Researcher: The target is a TetR/AcrR family transcriptional regulator C-terminal domain-containing protein from Streptomyces prunicolor: MADDLGVDRKAINHHVRDLATLLRLAALDAFAEGSDGYSIGADATWQDAVRAYAHALVEGMIAAADFSEHLRPDAALITKFVGPTEGLVGRLYDAGFTDEETVRTLAMLSNLCIAHGRDVVYVTGGGAPPRPAMLREGLAAAPPETHPNLARLAAAGIDTYDRAQLDLSIETLIAGTQALRPAING

The starting design is a 66-residue minibinder: LRRKFKKLDRLFKIFERLYRVAKRRYEEEVPAGDDDGDEDAKEYFEYMLDLVNEFYEEEKEEILDD

Predicted starting complex, target first:
């Protein structure tokens, strides 16, 4: 009796762990396939490398959307994106970035891309309504004159889950980085 | 119904990817030439396929119940 119950519990736990492993591997496989388009030319500027890196990372996340709950920032994921990251770091160093500037730029760029990719995946996967729709729902309990600036934005219904939003974020990062680095301004 | 077909098409692509990664994992865990007549290798392969099939059937039922 006890052995039968123990075997049943062990089999159930093994089954769940093995399925989660397969879903994790599928997430990594989809990410790698989606990010495989990364390429920069031999004459690419650091700005070109930032753009290529960001698009490859976001495209990888979107390609893994069906498995997004299993995509974790760990050694296996880092291994899938080491090539693009090495290329970007090299171009930043060639442009005169210090170690500190390089790591902080990479962290800022990664956070921006991951947040954008997660937004797209959540909306596309039905996990959350788009921000304009959420805002309209949140405002519906009050007269429009109560929150006139938010009501105006909600009515505008601007899509921030598209390529234009990502490109705005990337170009803002580039422009801000140039403004804060004396060597780039010169 | 058309929305359900789109979801089923997407599920089919998910299934194909799960099968591909399960097959790759099997090939990494079972050396070439050792899987002919090997009952443990056969059981492992069938177990991996059962995991993928069970996932597919559960997700399909959720789509059809929607």
């Amino acid at each position: 009796m006890a052995d039968d119950l123990g075997v049943d519990r062990k089999a159930i736990n093994h089954h769940v762990r093995d399925l989660a492993t397969l879903l994790r591997l599928a997430a990594l496989d989809a990410f790698a396939e989606g990010s495989d388009g990364y390429s920069i030319g031999a004459d690419a500027t650091w700005q070109d490398a930032v753009r290529a890196y960001a698009h490859a990372l976001v495209e990888g996340m979107i390609a893994a959307a069906d498995f997004s709950e299993h995509l974790r920032p760990d050694a296996a994921l880092i291994t899938k994106f080491v090539g693009p990251t090495e290329g970007l770091v090299g171009r930043l160093y060639d442009a005169g970035f210090t170690d500190e500037e390089t790591v902080r730029t990479l962290a800022m760029l990664s956070n921006l891309c991951i947040a954008h990719g997660r937004d797209v995946v959540y909306v596309t996967g039905g996990g959350a309504p788009p921000r304009p729709a959420m805002l309209r729902e949140g405002l519906a309990a009050a007269p429009p004159e109560t929150h006139p600036n938010l009501a105006r934005l909600a009515a505008a219904g601007i899509d921030t889950y598209d390529r234009a939003q990502l490109d705005l974020s990337i170009e803002t990062l580039i422009a801000g980085t140039q403004a804060l680095r004396p060597a780039i301004n010169g | 119904l058309r929305r359900k077909f789109k979801k089923l098409d997407r599920l089919f692509k998910i299934f194909e990817r799960l099968y591909r990664v399960a097959k790759r994992r099997y090939e990494e865990e079972v050396p070439a030439g050792d899987d002919d007549g090997d009952e443990d290798a056969k059981e492992y392969f069938e177990y991996m396929l059962d995991l993928v099939n069970e996932f597919y059937e559960e997700e399909k039922e959720e789509i059809l119940d929607d």

Where do they meet?

Modeller: Both binder helices lie against a mostly helical site. The target offers a hydrophobic patch (Leu19, Leu22, Leu23, Leu25, Ala26, Ala30), polar His14, His15, Asp18 and Thr21, acidic Asp29 and Glu33, and a loop carrying Asp66 and Phe67. Every structure and binding outcome here is computed, not measured.

Researcher: The first trial makes Arg17Glu, Leu18Ile and Arg20Met in the binder. Both arginines form salt bridges with target Asp29 and Glu33, Arg17 also contacts target Ala26, Ala30 and Phe67, and Leu18 rests on target Leu22 and Leu23. Would this bind weaker or stronger than the start?

Modeller: Far weaker, by prediction, with no reliable pose. Removing both positive charges and facing the target's acids with glutamate probably causes repulsion, though isoleucine may contribute.

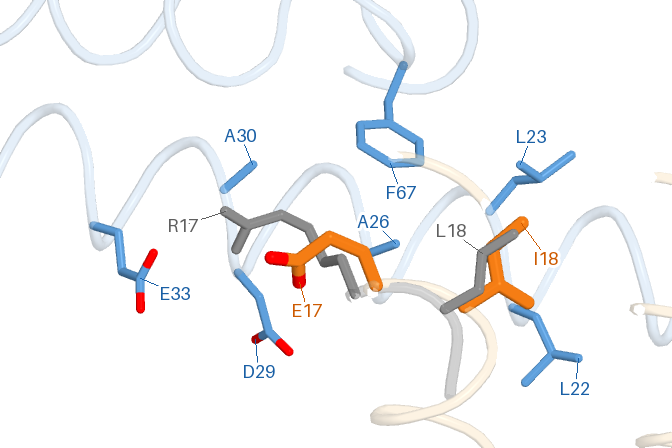
Arg17Glu and Leu18Ile near target Leu22, Leu23, Asp29 and Glu33, with old side chains gray, new ones orange and target residues blue. Each close-up shows one of several predicted models, with close polar atoms joined by dashes; the text goes by what most predictions agree on, which may be fewer bonds.

Researcher: The start remains the incumbent, our best so far. Summarise the consequence of Ile14Gln with Arg20Asp. Ile14 touches target Asp66 and Phe67, and Arg20 pairs with the helix's acids.

Modeller: Reduced predicted binding. Gln14 keeps those neighbours and hydrogen-bonds to the backbone of target Asp66, but Asp20 makes no lasting contact, and binder Val21 loses target Asp29. The charge reversal plausibly outweighs the new bond.

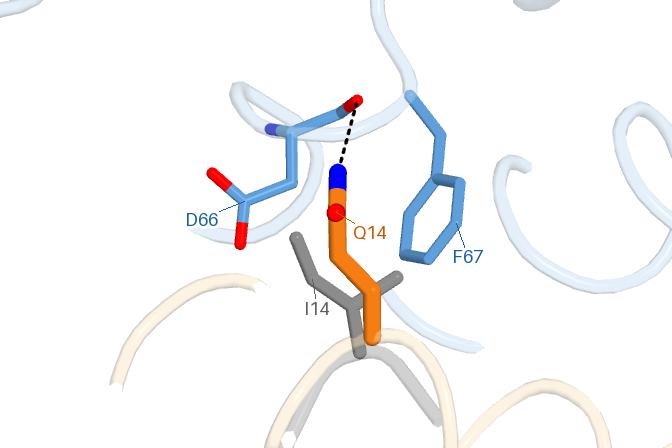
Ile14Gln beside target Asp66 and Phe67.

Researcher: Is Ile14Glu with Arg17His neutral? These replace a contact with the target's loop and the bridges from position 17 to target Asp29 and Glu33.

Modeller: No, it is predicted to be severely detrimental, and no convincing complex forms. Glutamate would approach target Asp66, while short, mostly uncharged histidine is unlikely to replace arginine's bridges.

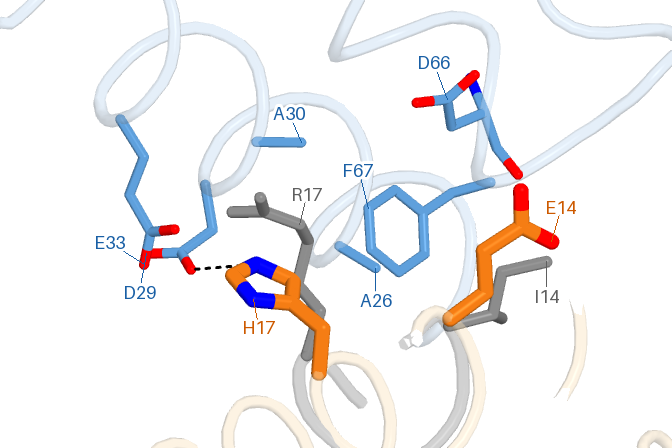
Arg17His and Ile14Glu near target Asp29, Glu33, Asp66 and Phe67.

Researcher: Do Ile14Met and Arg20Lys, at that loop contact and the neighbouring acid-facing position, make a better or worse binder?

Modeller: A better one, as modelled, and the new incumbent. Met14 still touches target Asp66 and Phe67, Lys20 bridges to target Asp29 alone, and binder Leu18 gains target Ala26. Flexible methionine may let the helix settle while lysine preserves the charge, but their effects cannot be separated.

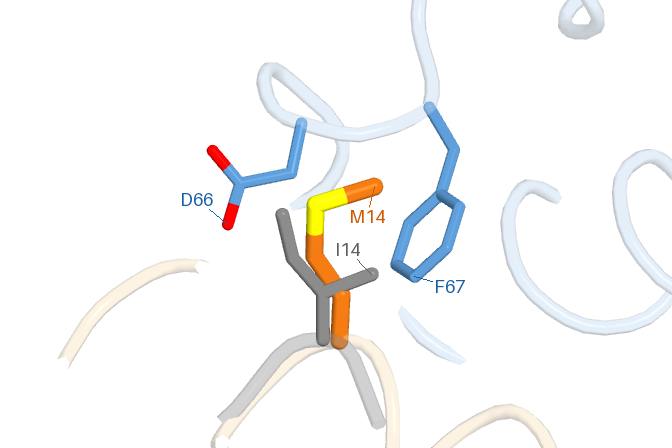
Ile14Met beside target Asp66 and Phe67.

Researcher: Leu18 now nestles among target Leu22, Leu23, Ala26 and Phe67. Tyr47 touches target His15 and Asp18, hydrogen-bonding to the histidine's backbone. What do Leu18Arg and Tyr47Arg do?

Modeller: They sharply weaken predicted binding, leaving the placement uncertain. Burying a charge at position 18 is probably costly, and losing the tyrosine ring may add to that.

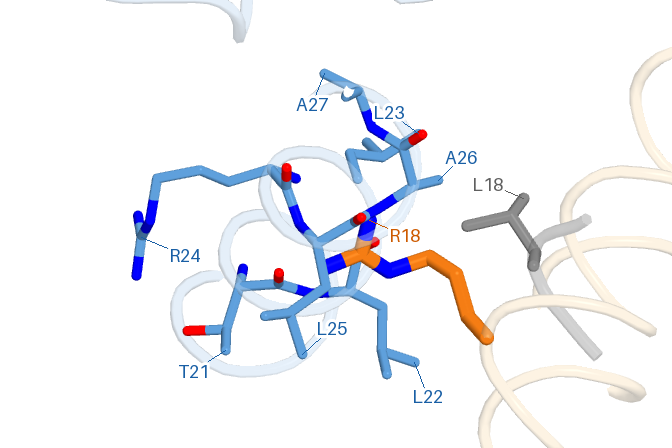
Leu18Arg overlaid on the earlier design's pose, near target Leu22, Leu23 and Ala26.

Researcher: Assess whether Arg10Lys, Lys13Arg and Glu54Asp gain or lose affinity. Arg10 bridges to target Asp66, Lys13 has no stable partner, and Glu54 hydrogen-bonds to target His15.

Modeller: They are predicted to gain affinity, and all three carry forward. Arg13 takes over the bridge to target Asp66, Lys10 rests against that aspartate, and binder Arg17 adds packing with target Asp29. Asp54 loses its hydrogen bond, which seems dispensable. Position 13 may offer a better approach to the loop.

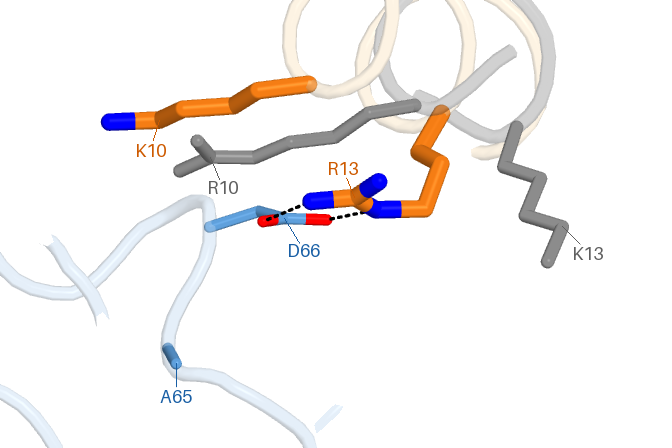
Arg10Lys and Lys13Arg beside target Ala65 and Asp66.

Researcher: Would Arg13Gly, Leu18Glu, Met48Gln and Phe55Met bind weaker or stronger? Arg13 holds target Asp66, Leu18 sits in the hydrophobic patch, Met48 touches target Leu22, and Phe55 covers target Leu19 and Leu23.

Modeller: Much weaker, the prediction says, with no dependable pose. A salt bridge disappears and an acid enters the hydrophobic patch, either of which could be damaging.

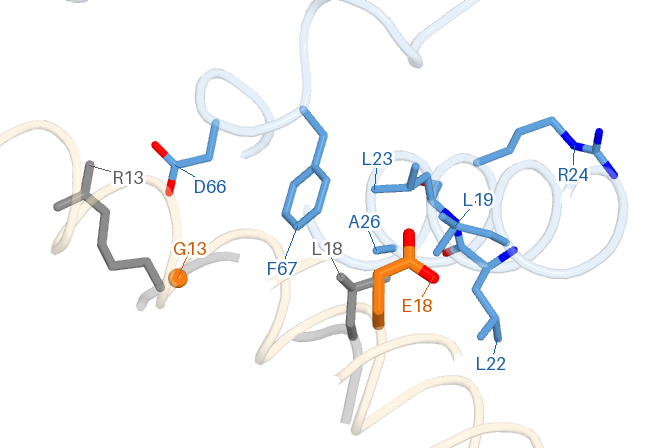
Leu18Glu and Arg13Gly overlaid on the earlier design's pose, near target Leu22, Leu23 and Asp66.

Researcher: Summarise Arg13Gln with Ala22Ser. Arg13 pairs with target Asp66, while Ala22 only grazes target Leu22.

Modeller: Reduced binding is expected. Ser22 remains peripheral, and Gln13 finds no steady partner. Binder Arg17 also loses packing with target Asp29, and binder Leu18 with target Ala26. The missing charge at position 13 is the likelier cause.

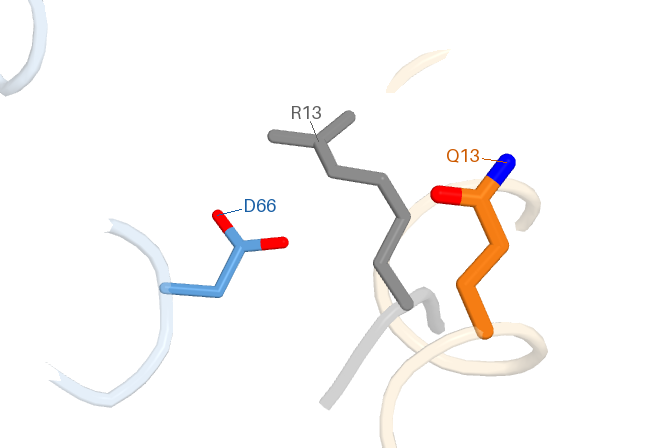
Arg13Gln beside target Asp66.

Researcher: Are Arg17Tyr, Leu18Phe and Met48Val neutral together? Arg17 bridges to target Asp29 and Glu33, and the other two share target Leu22.

Modeller: No, they are computed to be highly detrimental, without a credible docked arrangement. Tyrosine cannot form salt bridges, phenylalanine may crowd the patch, and valine may fall short of it.

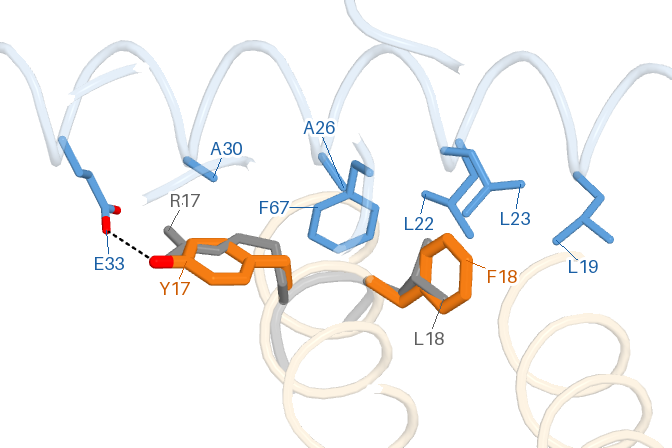
Arg17Tyr and Leu18Phe near target Leu22, Leu23, Glu33 and Phe67.

Researcher: Do Lys10Met, Arg13Glu, Ala22Tyr and Phe55Trp make a better or worse binder? The first two positions contact target Asp66, Ala22 skims target Leu22, and Phe55 lies on target Leu19 and Leu23.

Modeller: A far worse one, by prediction, and its position is unresolved. Glu13 would presumably repel target Asp66, and the larger rings may not fit.

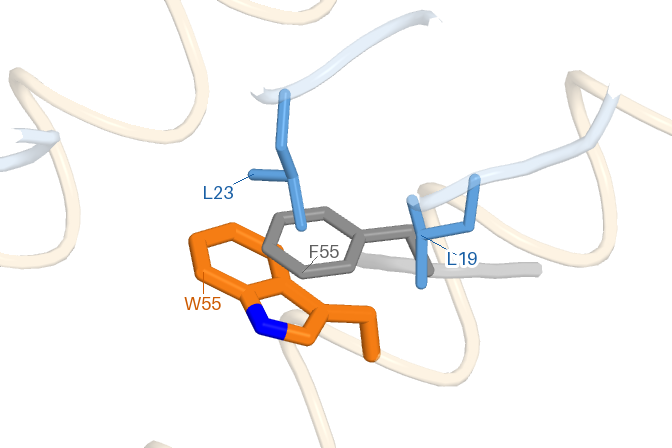
Phe55Trp beside target Leu19 and Leu23.

Researcher: What do Lys20Tyr, Arg25His and Leu51Pro do? Lys20 bridges to target Asp29, Arg25 leans on target Leu25, and Leu51 contacts target His15, Asp18 and Leu22.

Modeller: They greatly weaken modelled binding. Tyr20 and His25 only brush their partners, and Pro51 retains just target His15. Binder Leu18 trades target Ala26 for Phe67, Ala22 gains target Leu22, and Arg17 loses packing with target Asp29. Besides the lost bridge, proline probably distorts the second helix.

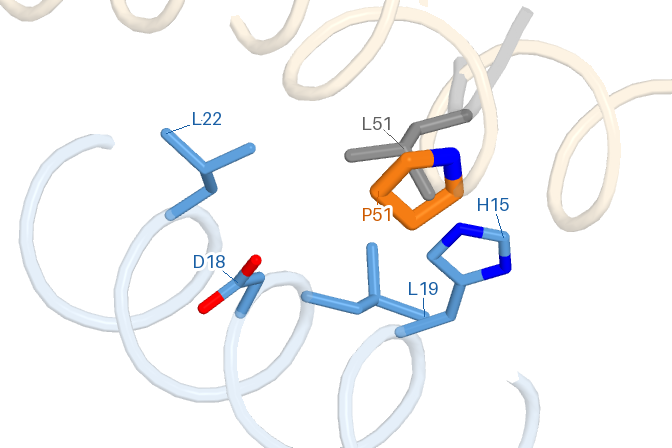
Leu51Pro near target His15, Asp18 and Leu22.

Researcher: Assess Lys10Leu, Arg13Phe, Arg17His and Lys20Met for affinity. The original residues engage target Asp66, Asp29 and Glu33.

Modeller: A large predicted loss, with no trustworthy pose. Stripping so much positive charge likely leaves the target's acids without partners, and hydrophobic bulk does not appear to compensate.

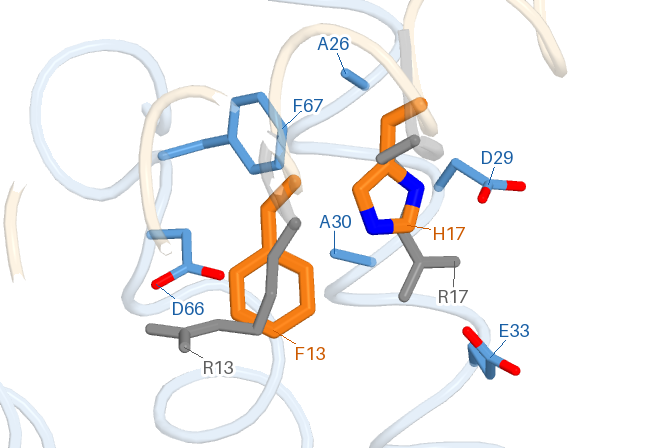
Arg17His and Arg13Phe overlaid on the earlier design's pose, near target Asp29, Glu33 and Asp66.

Researcher: Would Ala22Ile with Leu51Asn bind weaker or stronger? Ala22 hardly reaches target Leu22, while Leu51 spans target His15, Asp18 and Leu22.

Modeller: Weaker, the prediction suggests. Ile22 does pack against target Leu22, but Asn51 keeps only target His15, and binder Tyr47 loses packing with target Asp18. Leucine's nonpolar bulk at position 51 seems worth more than the added contact.

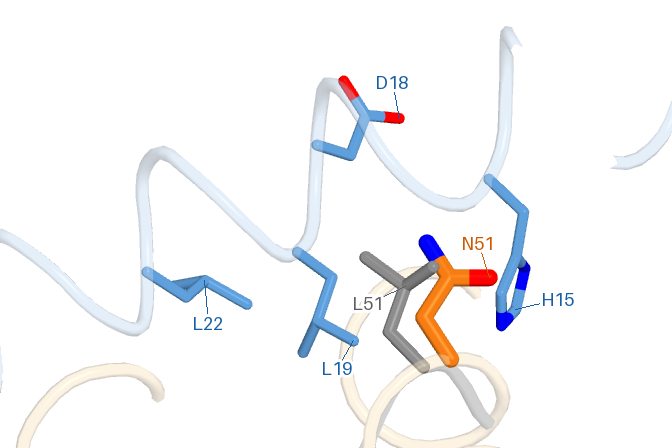
Leu51Asn near target His15, Asp18 and Leu22.

Researcher: Summarise Arg13His, Met14Val, Arg25Leu and Tyr47Arg. In order, the old residues contact target Asp66, Phe67, Leu25, and His15 plus Asp18, with Tyr47 hydrogen-bonding to that last aspartate.

Modeller: Greatly reduced predicted binding. Val14 and binder Leu25 keep their partners, but His13 and Arg47 hold nothing consistently. The binder shifts, losing the bridge from Lys20 to target Asp29 and some packing by Arg17 and Leu18. Losing an anchor on each helix could explain this.

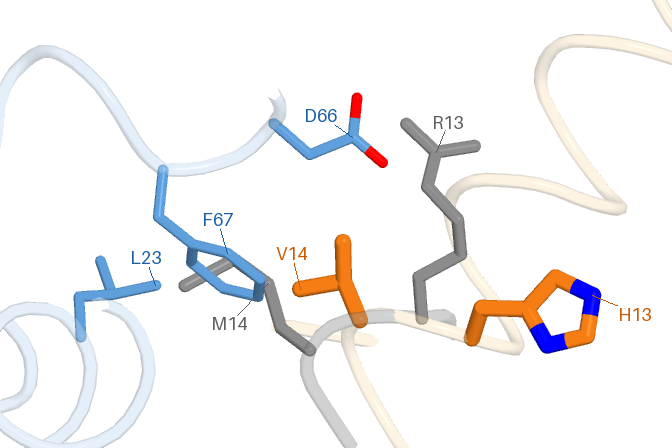
Met14Val and Arg13His near target Asp66 and Phe67.

Researcher: Is Arg24Lys with Leu51Lys neutral? Binder Arg24 bridges to target Asp29, and Leu51 lies against target His15, Asp18 and Leu22.

Modeller: No, it is predicted to be detrimental. The pose moves, Lys24 and Lys51 merely graze target Asp29 and Leu19 respectively, and binder Tyr47 loses its hydrogen bond. Position 24 may need arginine's reach, and position 51 a nonpolar side chain.

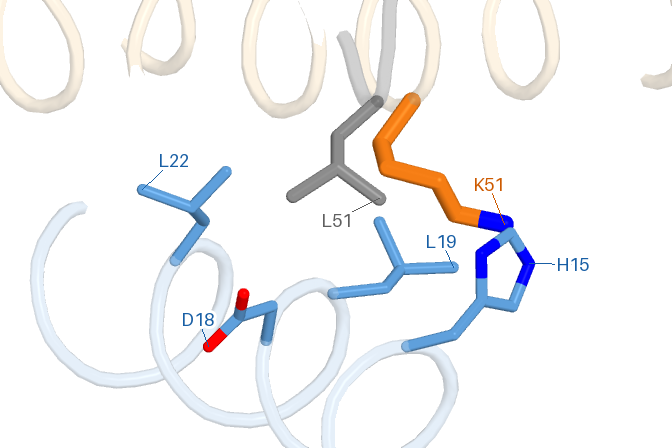
Leu51Lys near target His15, Asp18, Leu19 and Leu22.

Researcher: Do Phe12Gly, Pro31Ala, Lys42Arg and Met48Arg make a better or worse binder? Only Met48 has a steady contact, with target Leu22.

Modeller: A better binder, as computed, so this becomes the incumbent. Arg48 still packs against target Leu22, presumably through its hydrocarbon stem, and the others stay off the interface. The contacts do not explain the gain.

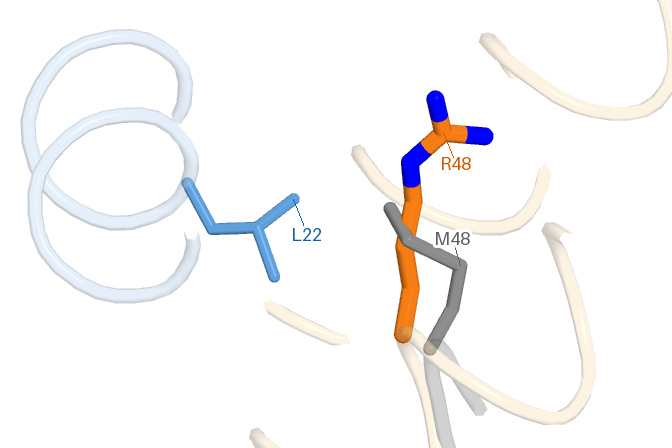
Met48Arg beside target Leu22.

Researcher: What do Leu18Met, Arg24Phe, Tyr47Arg and Phe55Leu do? Leu18 contacts target Leu22, Leu23 and Ala26, Arg24 pairs with target Asp29, Tyr47 holds target His15 and Asp18, and Phe55 covers target Leu19 and Leu23.

Modeller: They weaken predicted binding considerably. Met18 loses target Ala26, Phe24 has no stable contact, Arg47 scarcely reaches target Asp18, and Leu55 keeps only target Leu19. Binder Arg48 also leaves target Leu22. The accumulated losses probably loosen both helices.

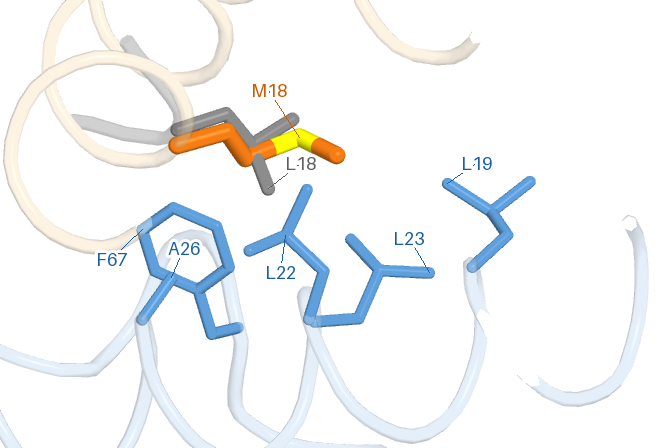
Leu18Met near target Leu22, Leu23 and Ala26.

Researcher: Which design is best overall?

Modeller: The incumbent carrying Arg10Lys, Phe12Gly, Lys13Arg, Ile14Met, Arg20Lys, Pro31Ala, Lys42Arg, Met48Arg and Glu54Asp. Its interface is confidently modelled, and it is predicted to bind far better than the start: LRRKFKKLDKLGRMFERLYKVAKRRYEEEVAAGDDDGDEDAREYFEYRLDLVNDFYEEEKEEILDD

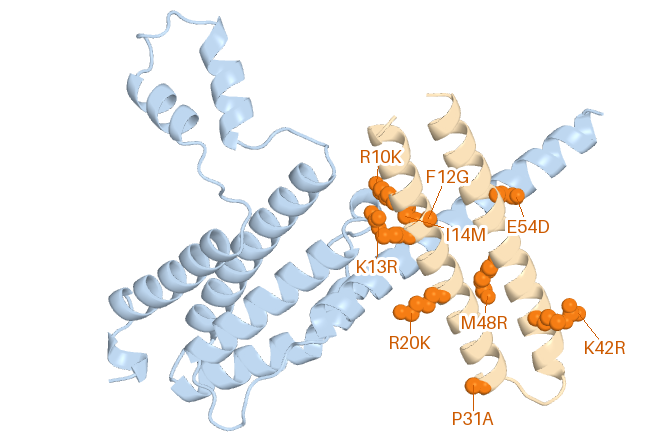
The final complex, with the target pale blue, the binder pale orange and side chains that differ from the start as orange spheres.

Researcher: What does this target want from a binder?

Modeller: Substitutions came in groups, so individual preferences are inferences. The predictions favor positive charge along the first helix: Arg13, supported by Lys10, at target Asp66; Arg17 and Lys20 at target Asp29 and Glu33; and Arg24 at target Asp29.

They also favor nonpolar packing by binder Met14 on target Phe67, and by Leu18, Val21, Leu51 and Phe55 across the target's leucine patch, with the stems of Arg25 and Arg48 alongside. Binder Tyr47 supplies a ring and a hydrogen bond at target Asp18, whereas the bond from position 54 appears optional.

The predictions argue against acidic or neutral replacements facing the target's acids, charge or extra bulk at position 18, arginine at 47, and proline or polar side chains at 51.